# Substitutions in an antibody Fv against an arginyl-tRNA synthetase domain

Let's begin with the surface our antibody covers on the N-terminal domain of a Rhizobium arginyl-tRNA synthetase. It runs along a helix, through a loop and onto neighboring strands, with small, greasy side chains on one side and a cluster of acids on the other.

Here is the target: MSVKSAALAALASAYKLNGLEAAPSVVRSTKPEFGDLQCNDMMPLAKAAGKTARELAASVATAAHHDVFEDVSVAGPGFLNFRLSNETIAQRRQLCWEIPR

And here is the starting Fv: VH: EVQLVQSGAEVKKPGASVKVSCKASGYGSTTGFAHWVRQAPGQGLEWMGRILLEMGGTNYAQKFQGRVTMTRDTSISTAYMELSRLRSDDTAVYYCARRNLLYWGQGTLVTVSS VL: QSVLTQPPSVSEAPRQRVTISCSGSSSNIGSNNVHWYQQLPGKAPKLLIYYDFARAAGVSDRFSGSKSGTSASLAISGLQSEDEADYYCAAYDNSLRRWVFGGGTKLTVL

Co-folded model of the target and the binder:
Amino acid sequence: MSVKSAALAALASAYKLNGLEAAPSVVRSTKPEFGDLQCNDMMPLAKAAGKTARELAASVATAAHHDVFEDVSVAGPGFLNFRLSNETIAQRRQLCWEIPR
Amino acid sequence: EVQLVQSGAEVKKPGASVKVSCKASGYGSTTGFAHWVRQAPGQGLEWMGRILLEMGGTNYAQKFQGRVTMTRDTSISTAYMELSRLRSDDTAVYYCARRNLLYWGQGTLVTVSS
Amino acid sequence: QSVLTQPPSVSEAPRQRVTISCSGSSSNIGSNNVHWYQQLPGKAPKLLIYYDFARAAGVSDRFSGSKSGTSASLAISGLQSEDEADYYCAAYDNSLRRWVFGGGTKLTVL
């Protein structure tokens, strides 16, 4: 499972819990302080949700979970930032390193 | 919303071990990090470490390396923290917390006395 | 030593407003969100404010959170005697790769 598909799965679940009927989207973060992936969907979705983009982002961040992320944060007007879990990355690298018999 | 219920208070002697449980219910009860935070009497909050519930990977604060073990049993939605070689200054309330510290258990008092 | 700096105590009269500060760095408050907790004597910490500004369920609008740069503030208006508690801030720290706390602030309502 890719990091992007993990973020999209977490967002899809969180959107459903928040009554949002949009397909989630993510982009790679351009700077390390923003984490690894960013979702910019909250600004265009806010009016339909009856919330500010920051309020919607906080609600979605509370619900958006996946084992590959150790942190989901809200930045600026309502960006969601996802930071990869070293625990998951380290375990997957060990598994990939093991050679089948 | 996740709800966290911890095991009851314990009294231990120096040199013993204690294992505190934290049972979760509700949305996300088997996923993400479970954090353990303690608070000695009259003191602030001290982060001890975390366990990733899906994979079992752990990260411990340096102070507790070699004495703390965090485990989980996802079949019963329960995280565990075990602290060994107890000392009197390990007397504290031990909390579990979930979802970026948004949800906290009620705390477990561990008293270490001779 | 706590990573985030809070005043050890603050006090103010009933019905007045108080602000509790939480000072950090670019690796924590400057890059990540702040949560605020109220701890009544003998109780577990209770979430008040999350993601810098959002009030937790059941928390009065007398409580508000804000952030500027590497500092955050919890404001409590219309002070009541039941607001007497310890207040903690917390944030994720990118350098330490863990959650860090303020040392706590004891609020007294005179």

H: and L: mark the binder's heavy and light chains, and target residues have no prefix. Numbering is sequential along each chain, not by an antibody scheme. Every structure and outcome you will meet is computed, with nothing measured at the bench.

At the start, the light chain covers A58, A61 and V74, while the heavy chain lies over H65 and D67. They meet at E70, which forms salt bridges with H:R50 and L:R97. We compare each mutant with the working design, the best one so far.

## L:A54P

The predicted outcome of L:A54P is a large loss of binding. The alanine, in CDR-L2, only grazes A58, and with proline there is no reliable model of the complex to inspect. Proline restricts the backbone and removes an amide hydrogen, so it may distort the loop that presents L:Y51 and L:F53. We keep alanine.

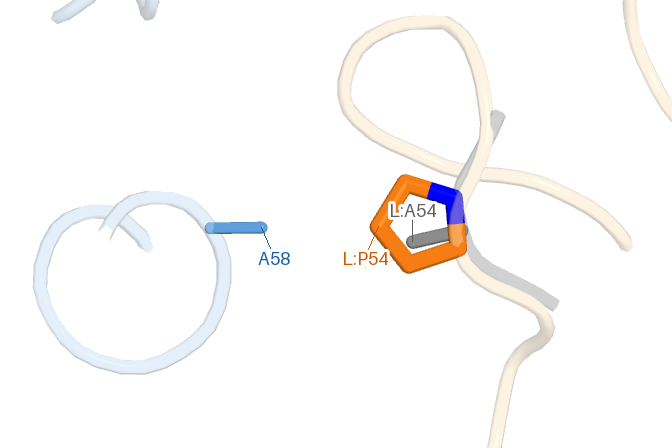
L:A54P beside A58, with the old side chain in gray, the new one in orange and target residues in blue. Here and below, any dashes link polar atoms that lie close in one sampled model; the text counts only contacts that most of the models share.

## L:R97Q

Now look at L:R97Q, where the predicted call is much weaker binding. This CDR-L3 arginine pairs with E70 and hydrogen bonds to N86 and the L84 backbone, although it sits near the like-charged R83. The mutant yields no trustworthy pose. Glutamine is shorter and neutral, so the likely cost is that charged network, and arginine stays.

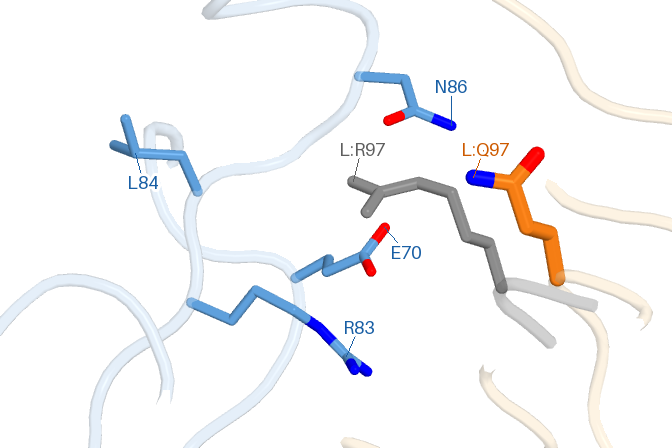
L:R97Q with target residues E70, R83, L84 and N86.

## H:E54L

If we introduce H:E54L, binding is predicted to improve greatly. The glutamate in CDR-H2 presses against D67, acid against acid. Leucine still packs there, and the H:G32 backbone gains a hydrogen bond to D67. Relieving the repulsion seems to outweigh the losses: H:F33 leaves E87, H:M55 leaves Q91, and L:Y92 gives up its hydrogen bond to E70. This mutant becomes the working design.

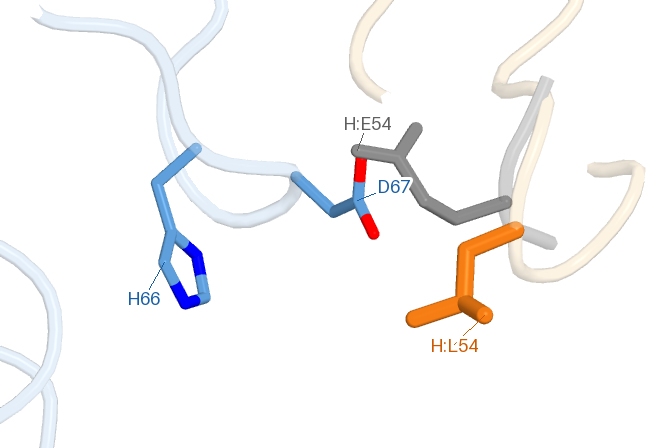
H:E54L with target residues H66 and D67.

## L:D52Y

L:D52Y may render the binder less potent, by the prediction. The CDR-L2 aspartate makes only glancing contact with R54 and V74. Tyrosine hydrogen bonds to R54, and packing grows elsewhere, so the contacts don't explain the decline. Perhaps a negative charge near R54 helps even without a salt bridge. We retain aspartate.

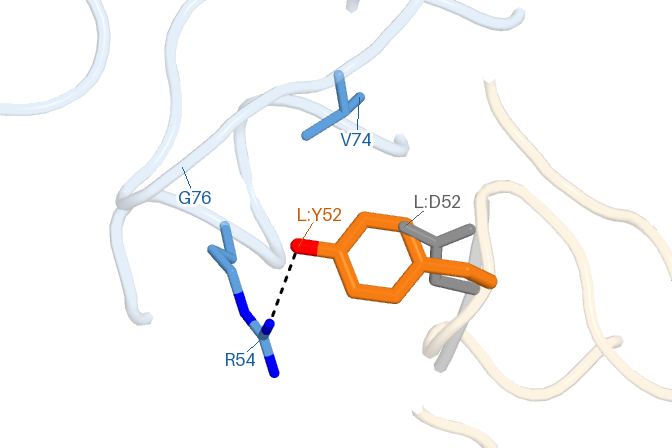
L:D52Y with target residues R54, V74 and G76.

## H:N100R

For H:N100R, the computed outcome is essentially no change. Asparagine in CDR-H3 hydrogen bonds to the V72 backbone. Arginine instead reaches the backbone of A61 and A64 and lies against D71 and V72. Meanwhile, L:N32 gains a hydrogen bond to R83 and H:R99 loses one to H65. It looks like an even trade, and we leave it aside.

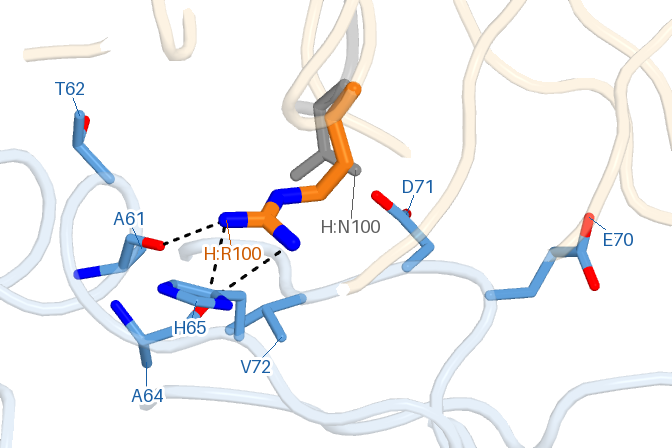
H:N100R with target residues A61, T62, A64, H65, E70, D71 and V72.

## H:L54F

Consider H:L54F, whose predicted call is about the same binding. Phenylalanine rests on D67 as leucine does, while H:Y27 slips off H65. Put that beside the glutamate result, and shedding the negative charge appears to matter more than which hydrophobic side chain replaces it. Leucine stays.

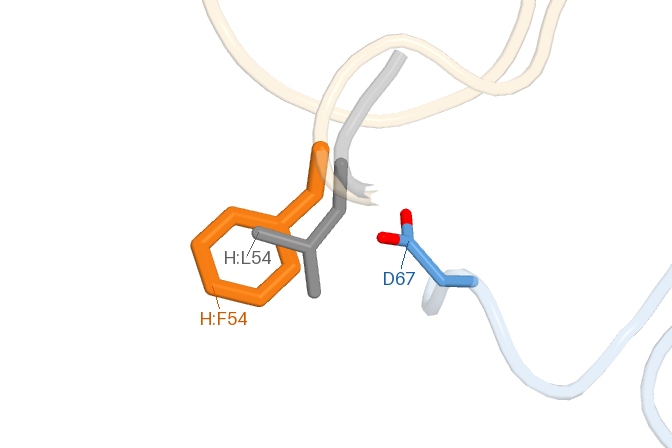
H:L54F beside target residue D67.

## H:Y27L

If we make H:Y27L, binding is expected to hold roughly steady. The CDR-H1 tyrosine packs against L17 and H65, whereas leucine finds no lasting partner. Hydrogen bonds from H:T31 to H65 and from L:Y51 to the V72 backbone disappear, and H:N100 gains one to the E70 backbone. The ring seems dispensable, but with nothing gained we keep it.

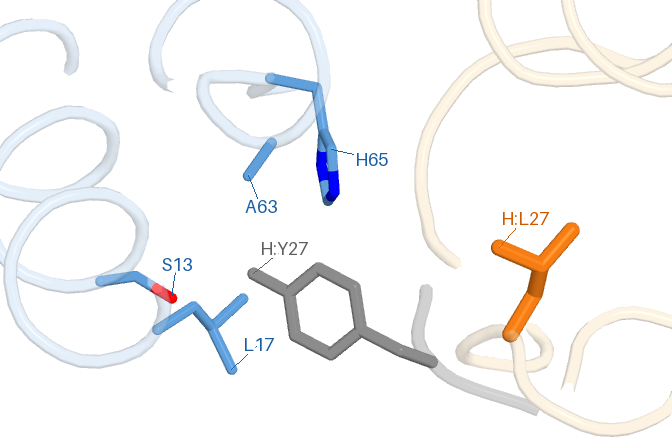
H:Y27L with target residues S13, L17, A63 and H65.

## H:G57K

H:G57K may leave the binder less potent, according to the model. Glycine in CDR-H2 just brushes E87. Lysine lies against that acid without forming a salt bridge, and H:F33 and H:M55 recover their contacts with E87 and Q91. Across the interface, though, L:N33 loses S73 and L:N94 loses R83. The added bulk may tip the Fv off its light-chain contacts, so we keep glycine.

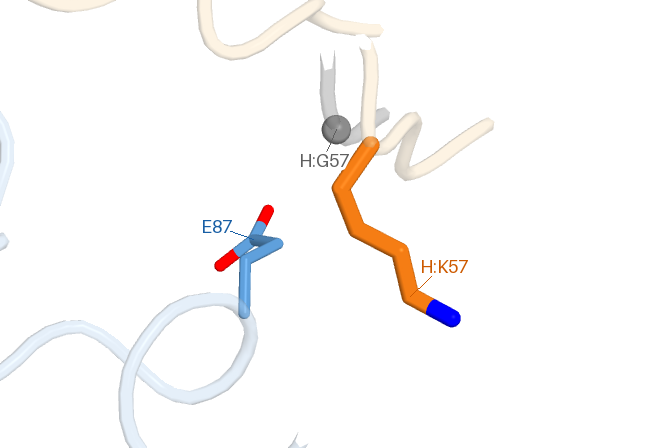
H:G57K beside target residue E87.

## L:S31R

The modelled outcome of L:S31R is no real change in binding. Serine in CDR-L1 touches the target's E33, and so does arginine, with no salt bridge appearing. L:N94 loses its hydrogen bond to R83. Evidently, placing a positive charge beside an acid does not guarantee a gain. Serine remains.

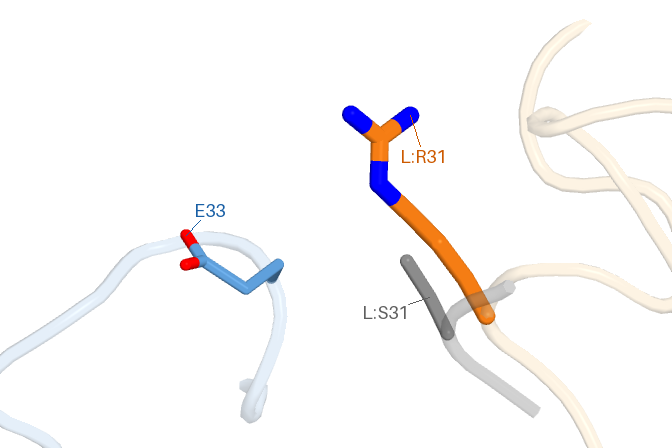
L:S31R beside target residue E33.

## L:Y50S

Take L:Y50S, for which the prediction is similar binding. This framework tyrosine only skims A58 and T62, and serine has no persistent contact. L:Y51 loses its hydrogen bond to the V72 backbone as H:N100 gains one to the E70 backbone. The ring probably contributes little here, and the working design stands.

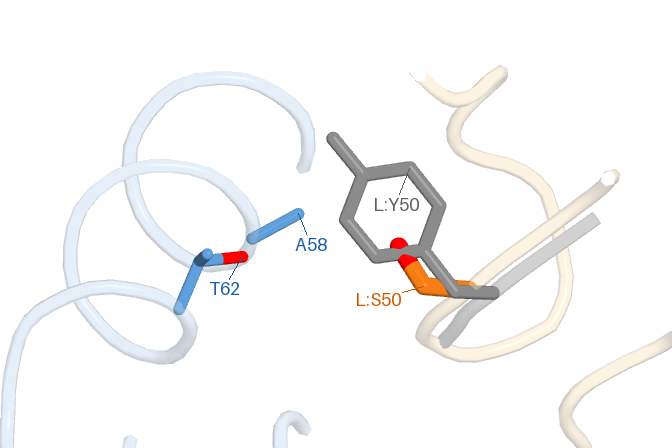
L:Y50S with target residues A58 and T62.

## L:W99I

If L:W99I goes in, predicted binding stays about level. The CDR-L3 tryptophan hardly reaches D71, and isoleucine makes no regular contact with the target. L:R97 moves close to R83, and the bond between L:Y51 and V72 again drops out. A large side chain, it seems, need not carry much of the interface. We don't take this one forward.

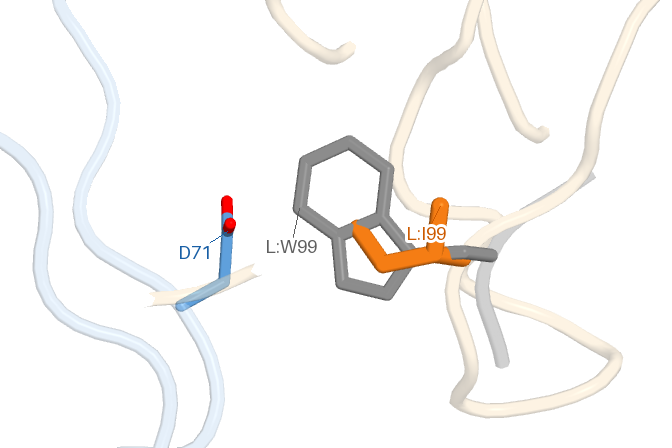
L:W99I beside target residue D71.

## L:Y51V

L:Y51V may leave the binder about equally potent, on this prediction. The CDR-L2 tyrosine covers A58, A61 and V74 and hydrogen bonds to the V72 backbone. Valine keeps only A58 and V74, and H:R99 loses its hydrogen bond to H65. But L:Y50 settles onto T62 and L:F53 onto A58, so the neighbors may compensate. We stay with tyrosine.

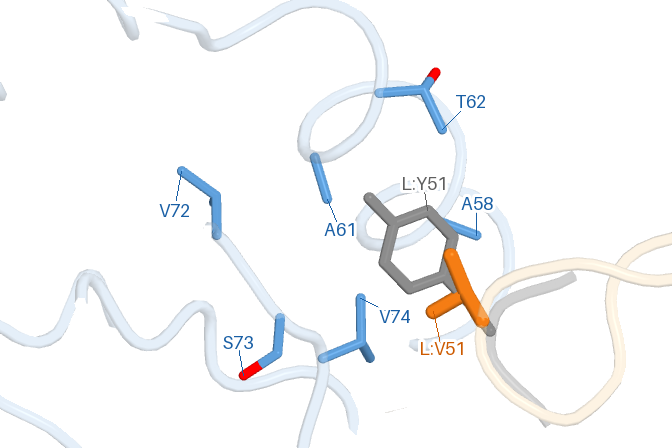
L:Y51V with target residues A58, A61, T62, V72, S73 and V74.

## L:Y51M

With L:Y51M, the predicted outcome is little change. Methionine covers A58, A61 and V74, without tyrosine's hydrogen bond. L:Y50 gains contact with A58 and H:N100 with the E70 backbone, while contacts to H65, R83 and N86 fall away. Together with valine, this suggests the patch accepts varied hydrophobic shapes and can do without the hydroxyl. Tyrosine again stays.

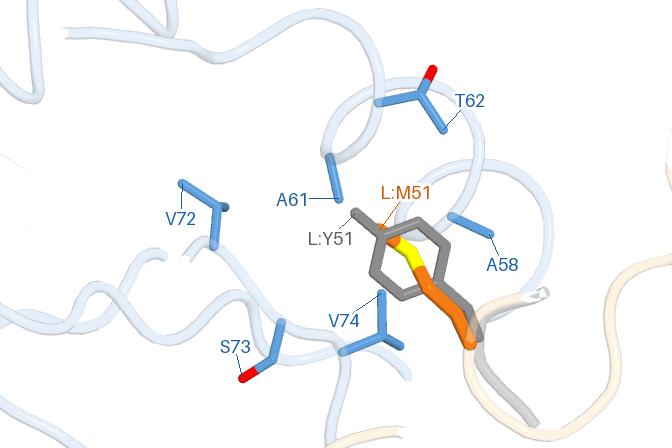
L:Y51M with target residues A58, A61, T62, V72, S73 and V74.

## L:Y92R

Turn to L:Y92R, where the predicted call is stronger binding. The CDR-L3 tyrosine lies against E70, D71 and R83. Arginine keeps the packing on the acids and brings them a positive charge. That attraction plausibly outweighs its closeness to R83 and the lost packing of H:Y27 on H65 and L:N94 on R83. We add it to the working design, alongside H:E54L.

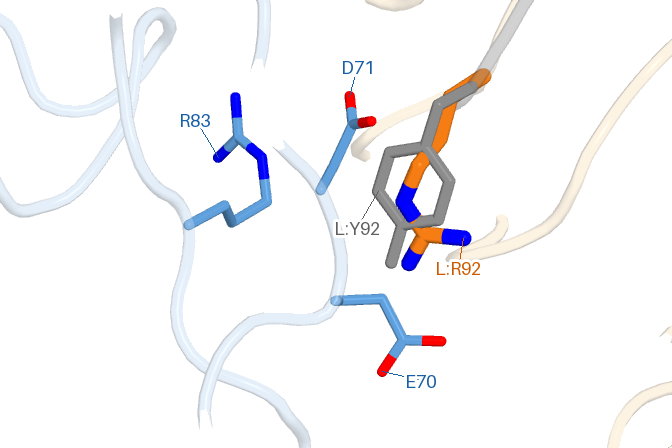
L:Y92R with target residues E70, D71 and R83.

## H:R99F

If we introduce H:R99F, computed binding stays much the same. This CDR-H3 arginine packs on H65 and hydrogen bonds to it and to the T62 backbone. Phenylalanine keeps only the packing, and L:N94 loses a bond to the E33 backbone. In possible compensation, H:N100 bonds to the V72 backbone and L:Y50 rests on A58 and T62. We keep arginine.

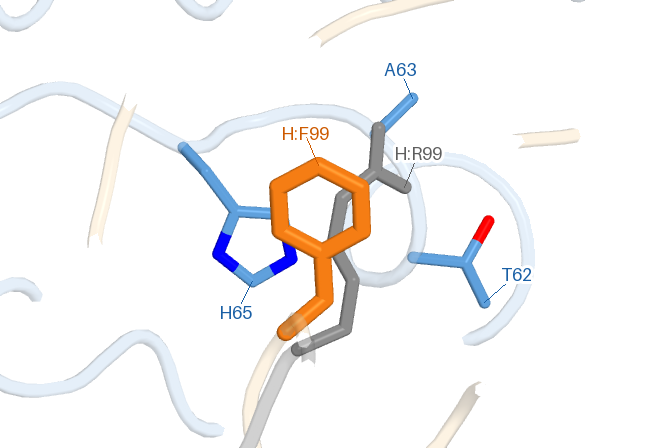
H:R99F with target residues T62, A63 and H65.

## H:F33L

H:F33L may make the binder more potent, the prediction says. Both side chains pack on E70 from CDR-H1, so look next door: the backbone of H:L53, H:L54 and H:M55 now hydrogen bonds to D67, while L:N94 loses its bond to the E33 backbone. The smaller leucine may let CDR-H2 close around that aspartate. We carry this substitution forward.

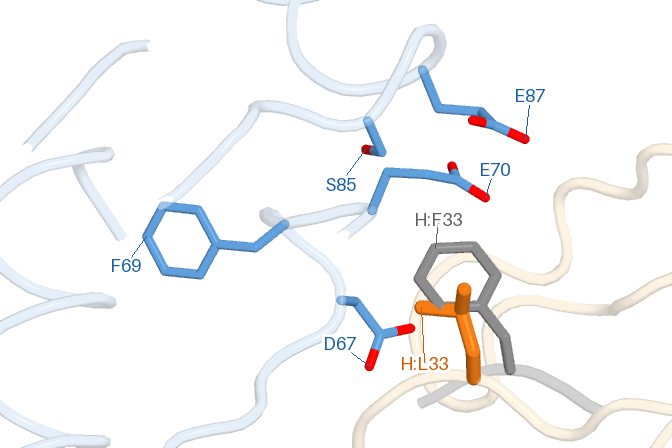
H:F33L with target residues D67, F69, E70, S85 and E87.

## The final design

The best design combines H:E54L, L:Y92R and H:F33L. Its interface is modelled with confidence, and it is predicted to bind far better than the start.

Here is its sequence: VH: EVQLVQSGAEVKKPGASVKVSCKASGYGSTTGLAHWVRQAPGQGLEWMGRILLLMGGTNYAQKFQGRVTMTRDTSISTAYMELSRLRSDDTAVYYCARRNLLYWGQGTLVTVSS VL: QSVLTQPPSVSEAPRQRVTISCSGSSSNIGSNNVHWYQQLPGKAPKLLIYYDFARAAGVSDRFSGSKSGTSASLAISGLQSEDEADYYCAARDNSLRRWVFGGGTKLTVL

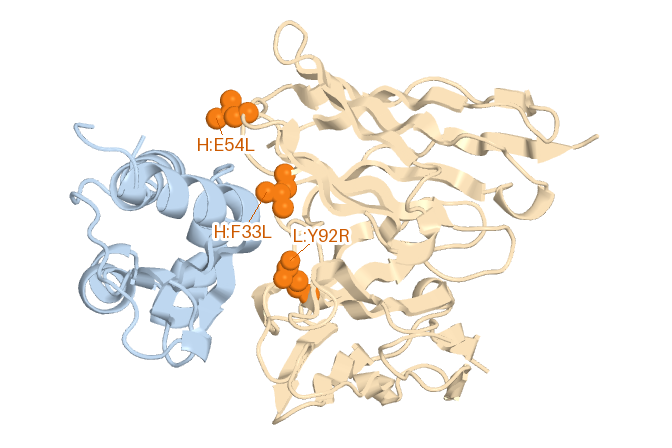
The whole final complex, with the target in pale blue, the binder in pale orange and side chains that differ from the start as orange spheres.

## What this target wants

Start with the acids. Around D67, the predictions favor backbone hydrogen bonds from H:G32 and CDR-H2, with an uncharged side chain such as leucine or phenylalanine at H:54. At H:33 they prefer leucine to phenylalanine. Around E70 they favor arginine: in the final model, H:R50 forms salt bridges with E70 and E87, and L:R92 pairs with E70 while lying against D71. Keep L:R97 too. It is not among the final contacts, but glutamine there is predicted to be very costly in the starting design.

Over A58, A61 and V74, the models favor hydrophobic cover, with tyrosine, valine or methionine all serving at L:51. L:F53 lies along the helix, while L:N33 and H:N100 hydrogen bond to the strand's backbone. H:27, H:99, H:100, L:31, L:50 and L:99 each tolerate the one substitution tried.

Finally, the predictions argue against an acid facing D67, proline at L:54, tyrosine in place of L:D52 and lysine in place of H:G57. They favor positive charge placed right among the target's acids at E70 and D71, and room for the binder's backbone to reach D67.